Q: What is the target, and where does the binder sit?

A: It is a 4a-hydroxytetrahydrobiopterin dehydratase from Chloroflexota, possibly just one domain. The binder, a nanobody, covers its N-terminal loop and a neighbouring patch of helices and loops. All structures and effects described here come from computation, with no experimental test.

Q: These are the sequences, each numbered sequentially rather than by an antibody scheme.

Target: MPRILKIYSPDEIRQRLAGHTDWSLGDDNQLHASYTLKNFAQVMLFVNAIAHLAETANHHPDLLIHDWKHLTISLMTHDQGGITDLDLNLIQQIDALPRYAPA

Starting nanobody: QVQLQESGGGLVQAGGSLRLSCAASAADISLYNMGWYRQAPGKERAAAAAAYHDGDTDAADSVKGRFTISRDNAKNTVYLQMNSLKPEDTAVYYCAAVHILNAGKDYWGQGTQVTVSS

Predicted complex (target, then binder):
Amino acid sequence: MPRILKIYSPDEIRQRLAGHTDWSLGDDNQLHASYTLKNFAQVMLFVNAIAHLAETANHHPDLLIHDWKHLTISLMTHDQGGITDLDLNLIQQIDALPRYAPA
Amino acid sequence: QVQLQESGGGLVQAGGSLRLSCAASAADISLYNMGWYRQAPGKERAAAAAAYHDGDTDAADSVKGRFTISRDNAKNTVYLQMNSLKPEDTAVYYCAAVHILNAGKDYWGQGTQVTVSS
Repeated sequence: MPRILKIYSPDEIRQRLAGHTDWSLGDDNQLHASYTLKNFAQVMLFVNAIAHLAETANHHPDLLIHDWKHLTISLMTHDQGGITDLDLNLIQQIDALPRYAPA
Repeated sequence: QVQLQESGGGLVQAGGSLRLSCAASAADISLYNMGWYRQAPGKERAAAAAAYHDGDTDAADSVKGRFTISRDNAKNTVYLQMNSLKPEDTAVYYCAAVHILNAGKDYWGQGTQVTVSS
């Protein structure tokens, strides 16, 4: 049973991403962000905060911790085959999280 | 969690009209995409019309131009105006709600029967 979720066009997505400078729409039709943090501990703290938001929304991004202080996020609504309000609203919540500043 | 109660179903002759209502309670529908689904005898439930939280609407090709969905967030109510009814529109019609911030559970009403006689 398809869900009643609006699937946004690339132009609508780019307009909604204005002001979310860490995020972009990739050629794979997913939203992507990449972060370099101070160290592994700060990556894990950020990942745990994101995980809490994802569990609360019951909507889960792909999270890749790599090279000990890097985080890559990929996000879409897979069962709808596109970007919906679930994705765009989760990005707003992630961008509102405090990130630990470098020394 | 949002609770949905449909009304307005019944028996109508082909070419006639009906207006379905869906009253929502326990939550504000402003954070939901709302829709009407229908299930004809022996068929799977299928989307008929959607009223998105942002004011946009959509309808299945089989009902475009005949069915109009609307929502009144102040009354917490969604409507389906069904015109030029055909016997193939005979189905149980369900109101549905999908939260735009939480991908968890879709919410459904109990359904209301629409029967279109020839």

Each trial swaps nanobody residues in the parent, the best design so far. What does Ala103Ser in CDR3 do?

A: It is predicted to be tolerated, and the parent stays. Like alanine, serine rests on target Leu86 and makes a backbone hydrogen bond with Ala57. It adds a bond to the target's Asn58 backbone, without evident benefit.

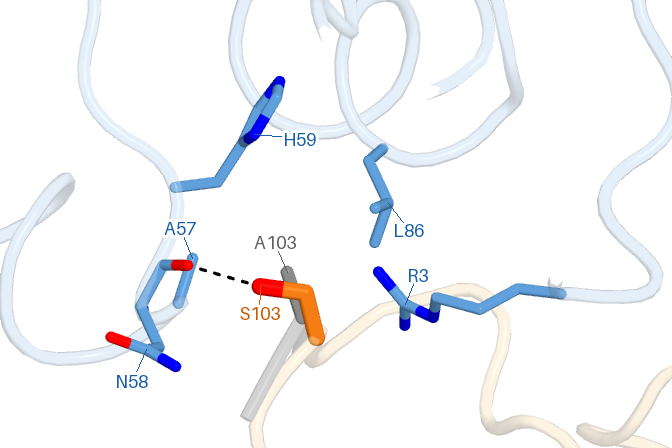
Ala103Ser near target Ala57, Asn58 and Leu86, with the old side chain gray, the new one orange and target residues blue. Here and below, any dashes link polar atoms that lie close in one sampled model; the discussion ignores those that don't recur across predictions.

Q: And His53Tyr in CDR2?

A: Computed binding holds level, so the swap is not kept. Histidine only grazes target Tyr8 and Asp85, while the larger tyrosine lies against Asp85. That contact seems to matter little.

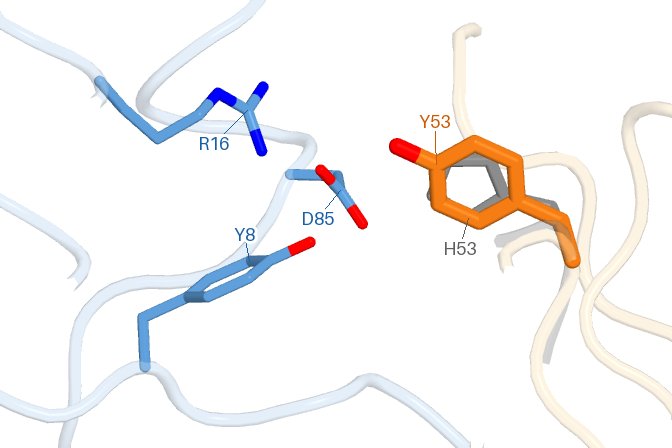
His53Tyr with target Tyr8, Arg16 and Asp85.

Q: What about Ile100Trp in CDR3?

A: Predicted affinity is about the same, and the parent stands. Tryptophan leans on target Asp85, but the backbone hydrogen bond from position 100 to target Asn89 disappears, as does the one from 103 to Ala57. Gains and losses may cancel.

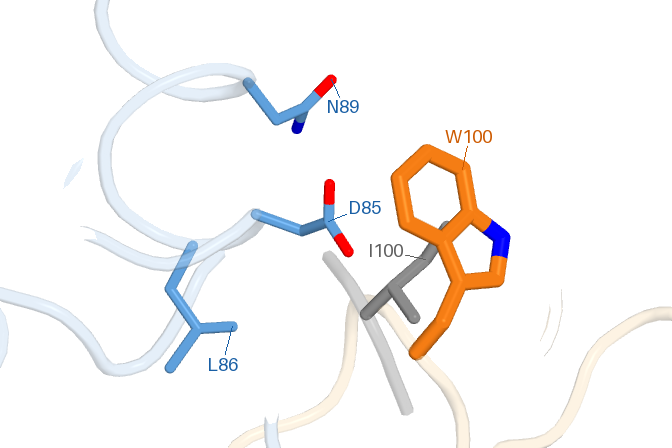
Ile100Trp beside target Asp85, Leu86 and Asn89.

Q: How does Tyr52Gln in CDR2 fare?

A: It is predicted to be severely damaging and is dropped. The tyrosine lies against target Lys6, and aromatic rings suit lysine's long hydrocarbon stem. Glutamine yields no reliable model of the complex, so blaming the lost ring is an inference.

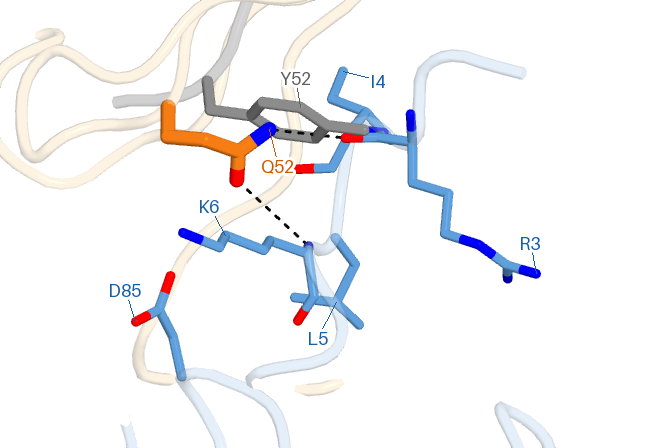
Tyr52Gln with target Ile4, Leu5 and Lys6.

Q: What comes of Gly104Glu in CDR3?

A: Computed binding hardly moves, so glycine stays. Either residue merely brushes target Ala57 and Asn58, and the added charge finds no partner.

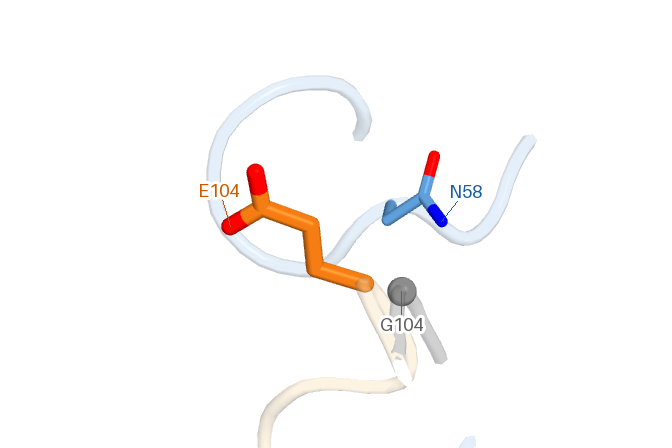
Gly104Glu near target Asn58.

Q: And Asn33Ser in CDR1?

A: Predicted affinity rises, making this the new parent. Serine keeps asparagine's hydrogen bond to the backbone of target Ile4, and the nanobody's Tyr52 now reaches target Leu5. A shorter polar side chain may let the target's loop settle closer.

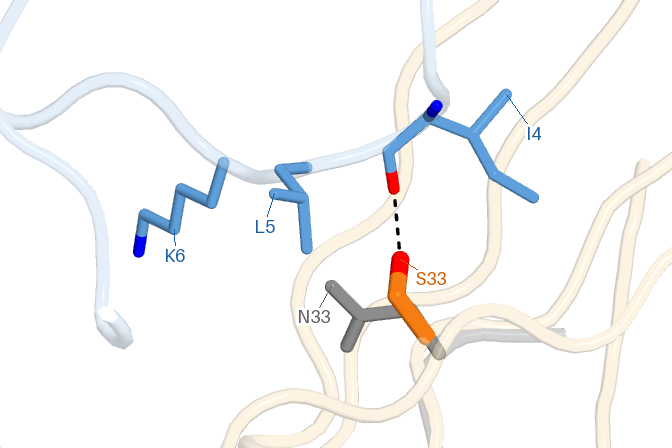
Asn33Ser with target Ile4, Leu5 and Lys6.

Q: What happens with Met34Leu/Ala103Ser, in CDR1 and CDR3?

A: The pair is predicted to improve binding, and both swaps are carried forward. Position 34 hardly meets target Ile4 before or after. Ser103 gives up alanine's backbone bond to target Arg3 but bonds to both the backbone and side chain of Asn58, while the nanobody's Leu101 gains contact with target Asp85. Ala103Ser alone was neutral in an earlier parent and Met34Leu is untested alone, so neither can claim the credit.

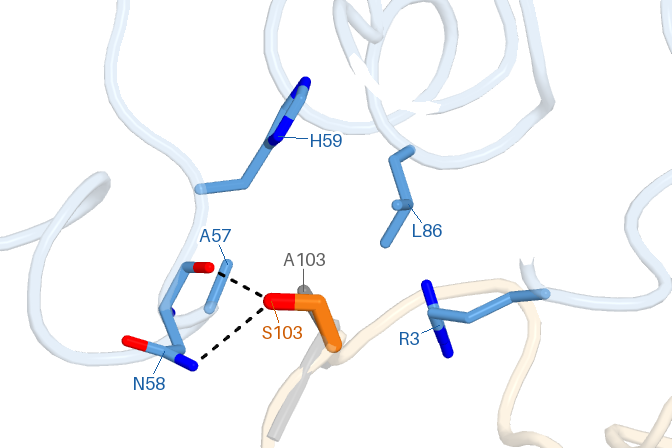
Ala103Ser with target Arg3, Ala57, Asn58 and Leu86.

Q: How about Gly35Ser/Ala50Leu, in CDR1 and CDR2?

A: Computed binding goes down sharply, and the pair is discarded. In the parent, Ala50 sits against target Ile4, with Gly35 just in reach of it. The variant has no trustworthy pose. Extra bulk probably crowds the space for Ile4, though either swap could be responsible.

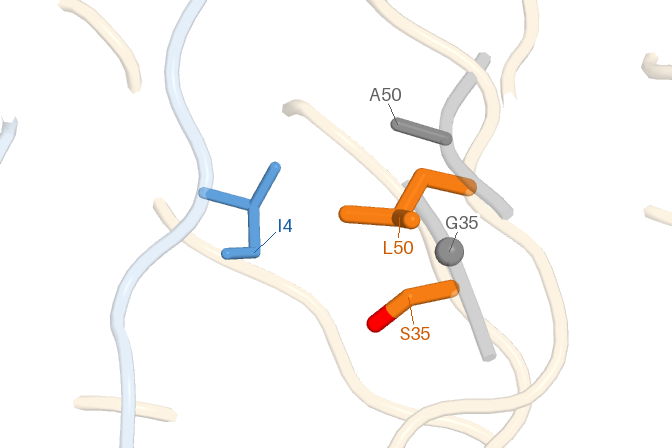
Gly35Ser/Ala50Leu around target Ile4.

Q: What of Tyr52Gln/Leu101Phe, in CDR2 and CDR3?

A: Predicted affinity is lower, so the parent stays. Tyr52 covered target Leu5 and Lys6, whereas glutamine loses Leu5 and hydrogen-bonds to the backbones of Ile4 and Lys6. Phe101 touches target Asp85 and Asn89, as leucine did. Tyr52Gln is the likelier cause given its earlier result, but this pair does not separate the two.

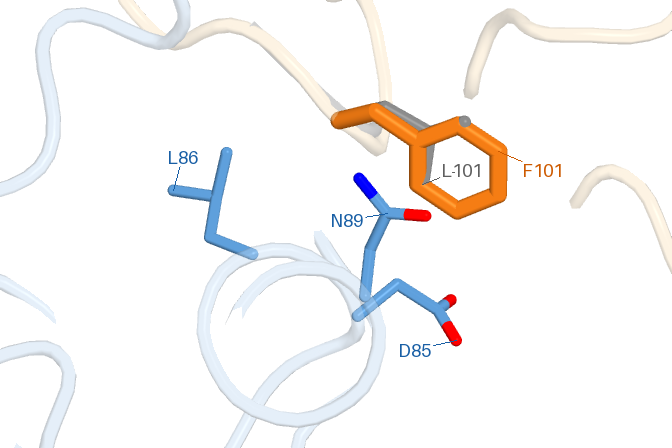
Leu101Phe with target Asp85, Leu86 and Asn89.

Q: What does Asp106Met in CDR3 do?

A: It is predicted to impair binding greatly and is set aside. Aspartate forms a salt bridge with target Arg3, while the uncharged methionine lies against Ile4 instead. The nanobody's framework Tyr37 also loses its hydrogen bonds to the target's Pro2 and Ile4 backbone. The charge pair seems to hold the N-terminal loop in place.

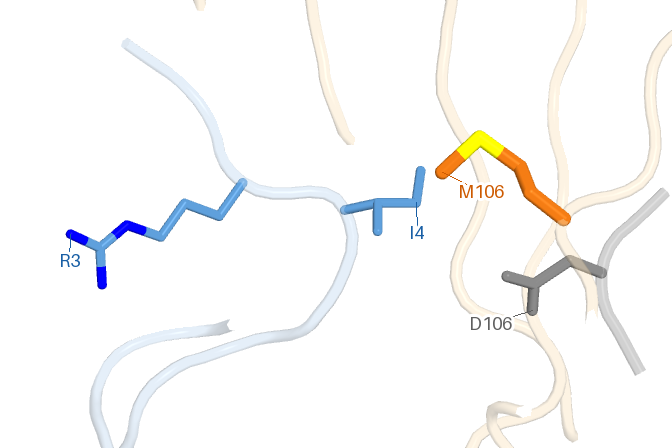
Asp106Met with target Arg3 and Ile4.

Q: And Val98Ile in CDR3?

A: Predicted affinity falls, so valine remains. Both residues nestle against target Arg3, Ile4 and Leu5, but with isoleucine the nanobody loses contacts elsewhere, including Ile100's backbone bond to target Leu86. One extra carbon may be enough to nudge a snug interface apart.

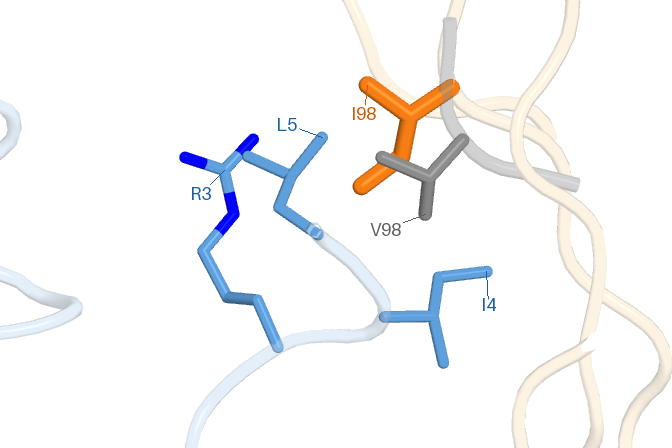
Val98Ile against target Arg3, Ile4 and Leu5.

Q: How does Leu34Glu in CDR1 turn out?

A: Computed binding goes down, and leucine is retained. Both residues scarcely reach target Ile4, so the contacts offer no explanation. This position usually faces a nanobody's core, where a charge could unsettle CDR1.

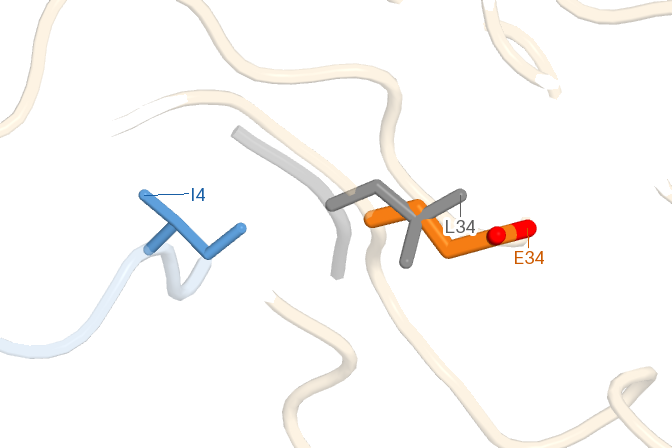
Leu34Glu near target Ile4.

Q: What about Asp54Ile in CDR2?

A: Predicted affinity is far lower, and the parent is unchanged. Isoleucine touches target Lys6 and Tyr8 but forfeits aspartate's salt bridge to Lys6. The nanobody's Ile100 also loses its bond to target Leu86, and Ser103 one of its bonds to Asn58. Nonpolar contact appears to be a poor substitute for the charge pair, even with the nanobody's Asp56 still present.

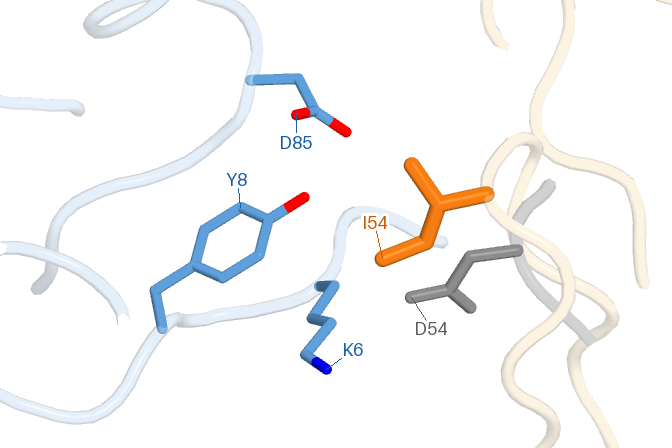
Asp54Ile with target Lys6, Tyr8 and Asp85.

Q: And Leu101Glu/Asp106Tyr, both in CDR3?

A: Together they are predicted to be highly damaging, and neither is kept. Leucine lay on target Asp85 and Asn89, but glutamate only skims Asn89, perhaps repelled by Asp85. Tyr106 trades the salt bridge with target Arg3 for contact with Ile4. The whole pose shifts, and the nanobody's Ser33 loses its hold on Ile4. The lost bridge echoes Asp106Met, although each swap's share is unknown.

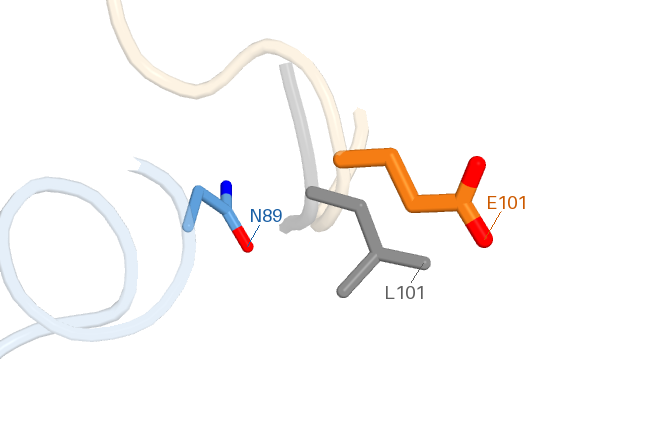
Leu101Glu near target Asn89, with the old binder laid onto the new pose.

Q: What does Leu101Tyr in CDR3 do?

A: It is predicted to be advantageous and enters the parent. Tyrosine meets the same target residues as leucine, Asp85 and Asn89, so no new partner explains the gain. Its broad ring and polar tip may suit this polar helix surface better.

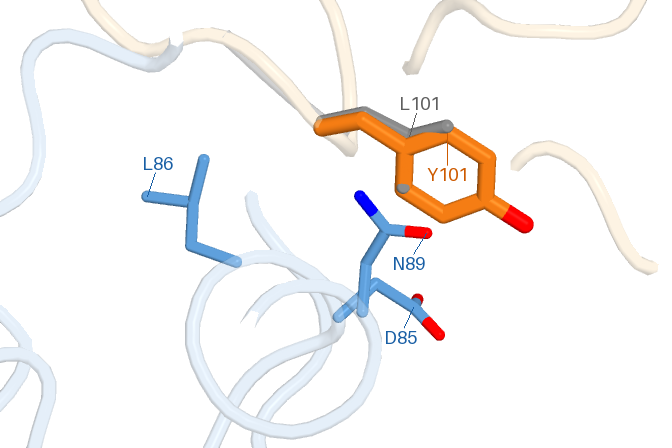
Leu101Tyr with target Asp85, Leu86 and Asn89.

Q: How does Asn102Arg in CDR3 fare?

A: Predicted affinity falls, and asparagine stays. Arginine still touches target Ala57 but loses the hydrogen bond to the target's Thr56 backbone. Next door, the nanobody's Ser103 exchanges its side-chain bonds to target Asn58 for a backbone bond. The long side chain probably disturbs this close polar fit.

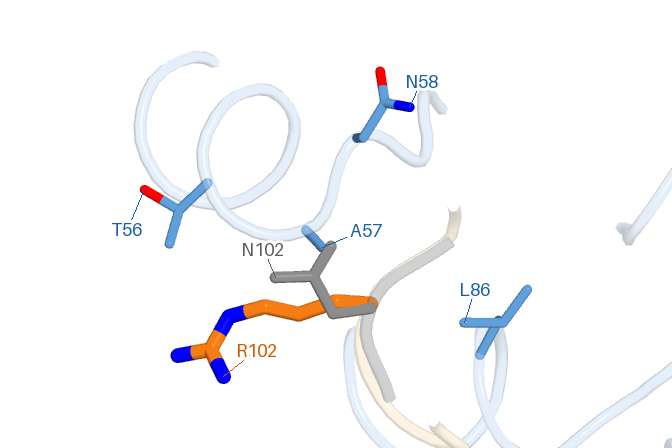
Asn102Arg with target Thr56, Ala57 and Asn58.

Q: Which design is best overall?

A: The one carrying Asn33Ser/Met34Leu/Leu101Tyr/Ala103Ser. Its predicted affinity is far higher than the starting nanobody's, and its interface is modelled with confidence.

Final nanobody: QVQLQESGGGLVQAGGSLRLSCAASAADISLYSLGWYRQAPGKERAAAAAAYHDGDTDAADSVKGRFTISRDNAKNTVYLQMNSLKPEDTAVYYCAAVHIYNSGKDYWGQGTQVTVSS

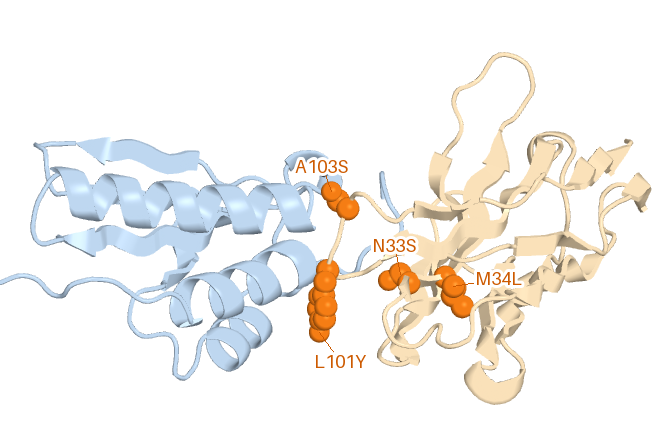
The whole final complex, with the target pale blue, the binder pale orange and side chains that differ from the start as orange spheres.

Q: What does this target want from a binder?

A: At the target's N-terminal loop, the predictions favor acidic partners for the two basic residues: nanobody Asp106 for Arg3, and Asp54, alongside Asp56, for Lys6. They also favor the ring of nanobody Tyr52 over target Leu5 and Lys6. Around target Ile4 they prefer compact nanobody residues, namely Ser33, Gly35, Ala50 and Val98, with Ser33 and Tyr37 hydrogen-bonding to its backbone.

On the neighbouring patch, they favor nanobody Tyr101 against target Asp85 and Asn89, and the short polar Asn102 and Ser103 along target Thr56 to Asn58. Nanobody positions 53, 100 and 104 each accept the one larger residue tried, without gain. The predictions argue against removing the acids at 54 or 106, losing the ring at 52, crowding target Ile4, or placing a charge at 34 or an arginine at 102.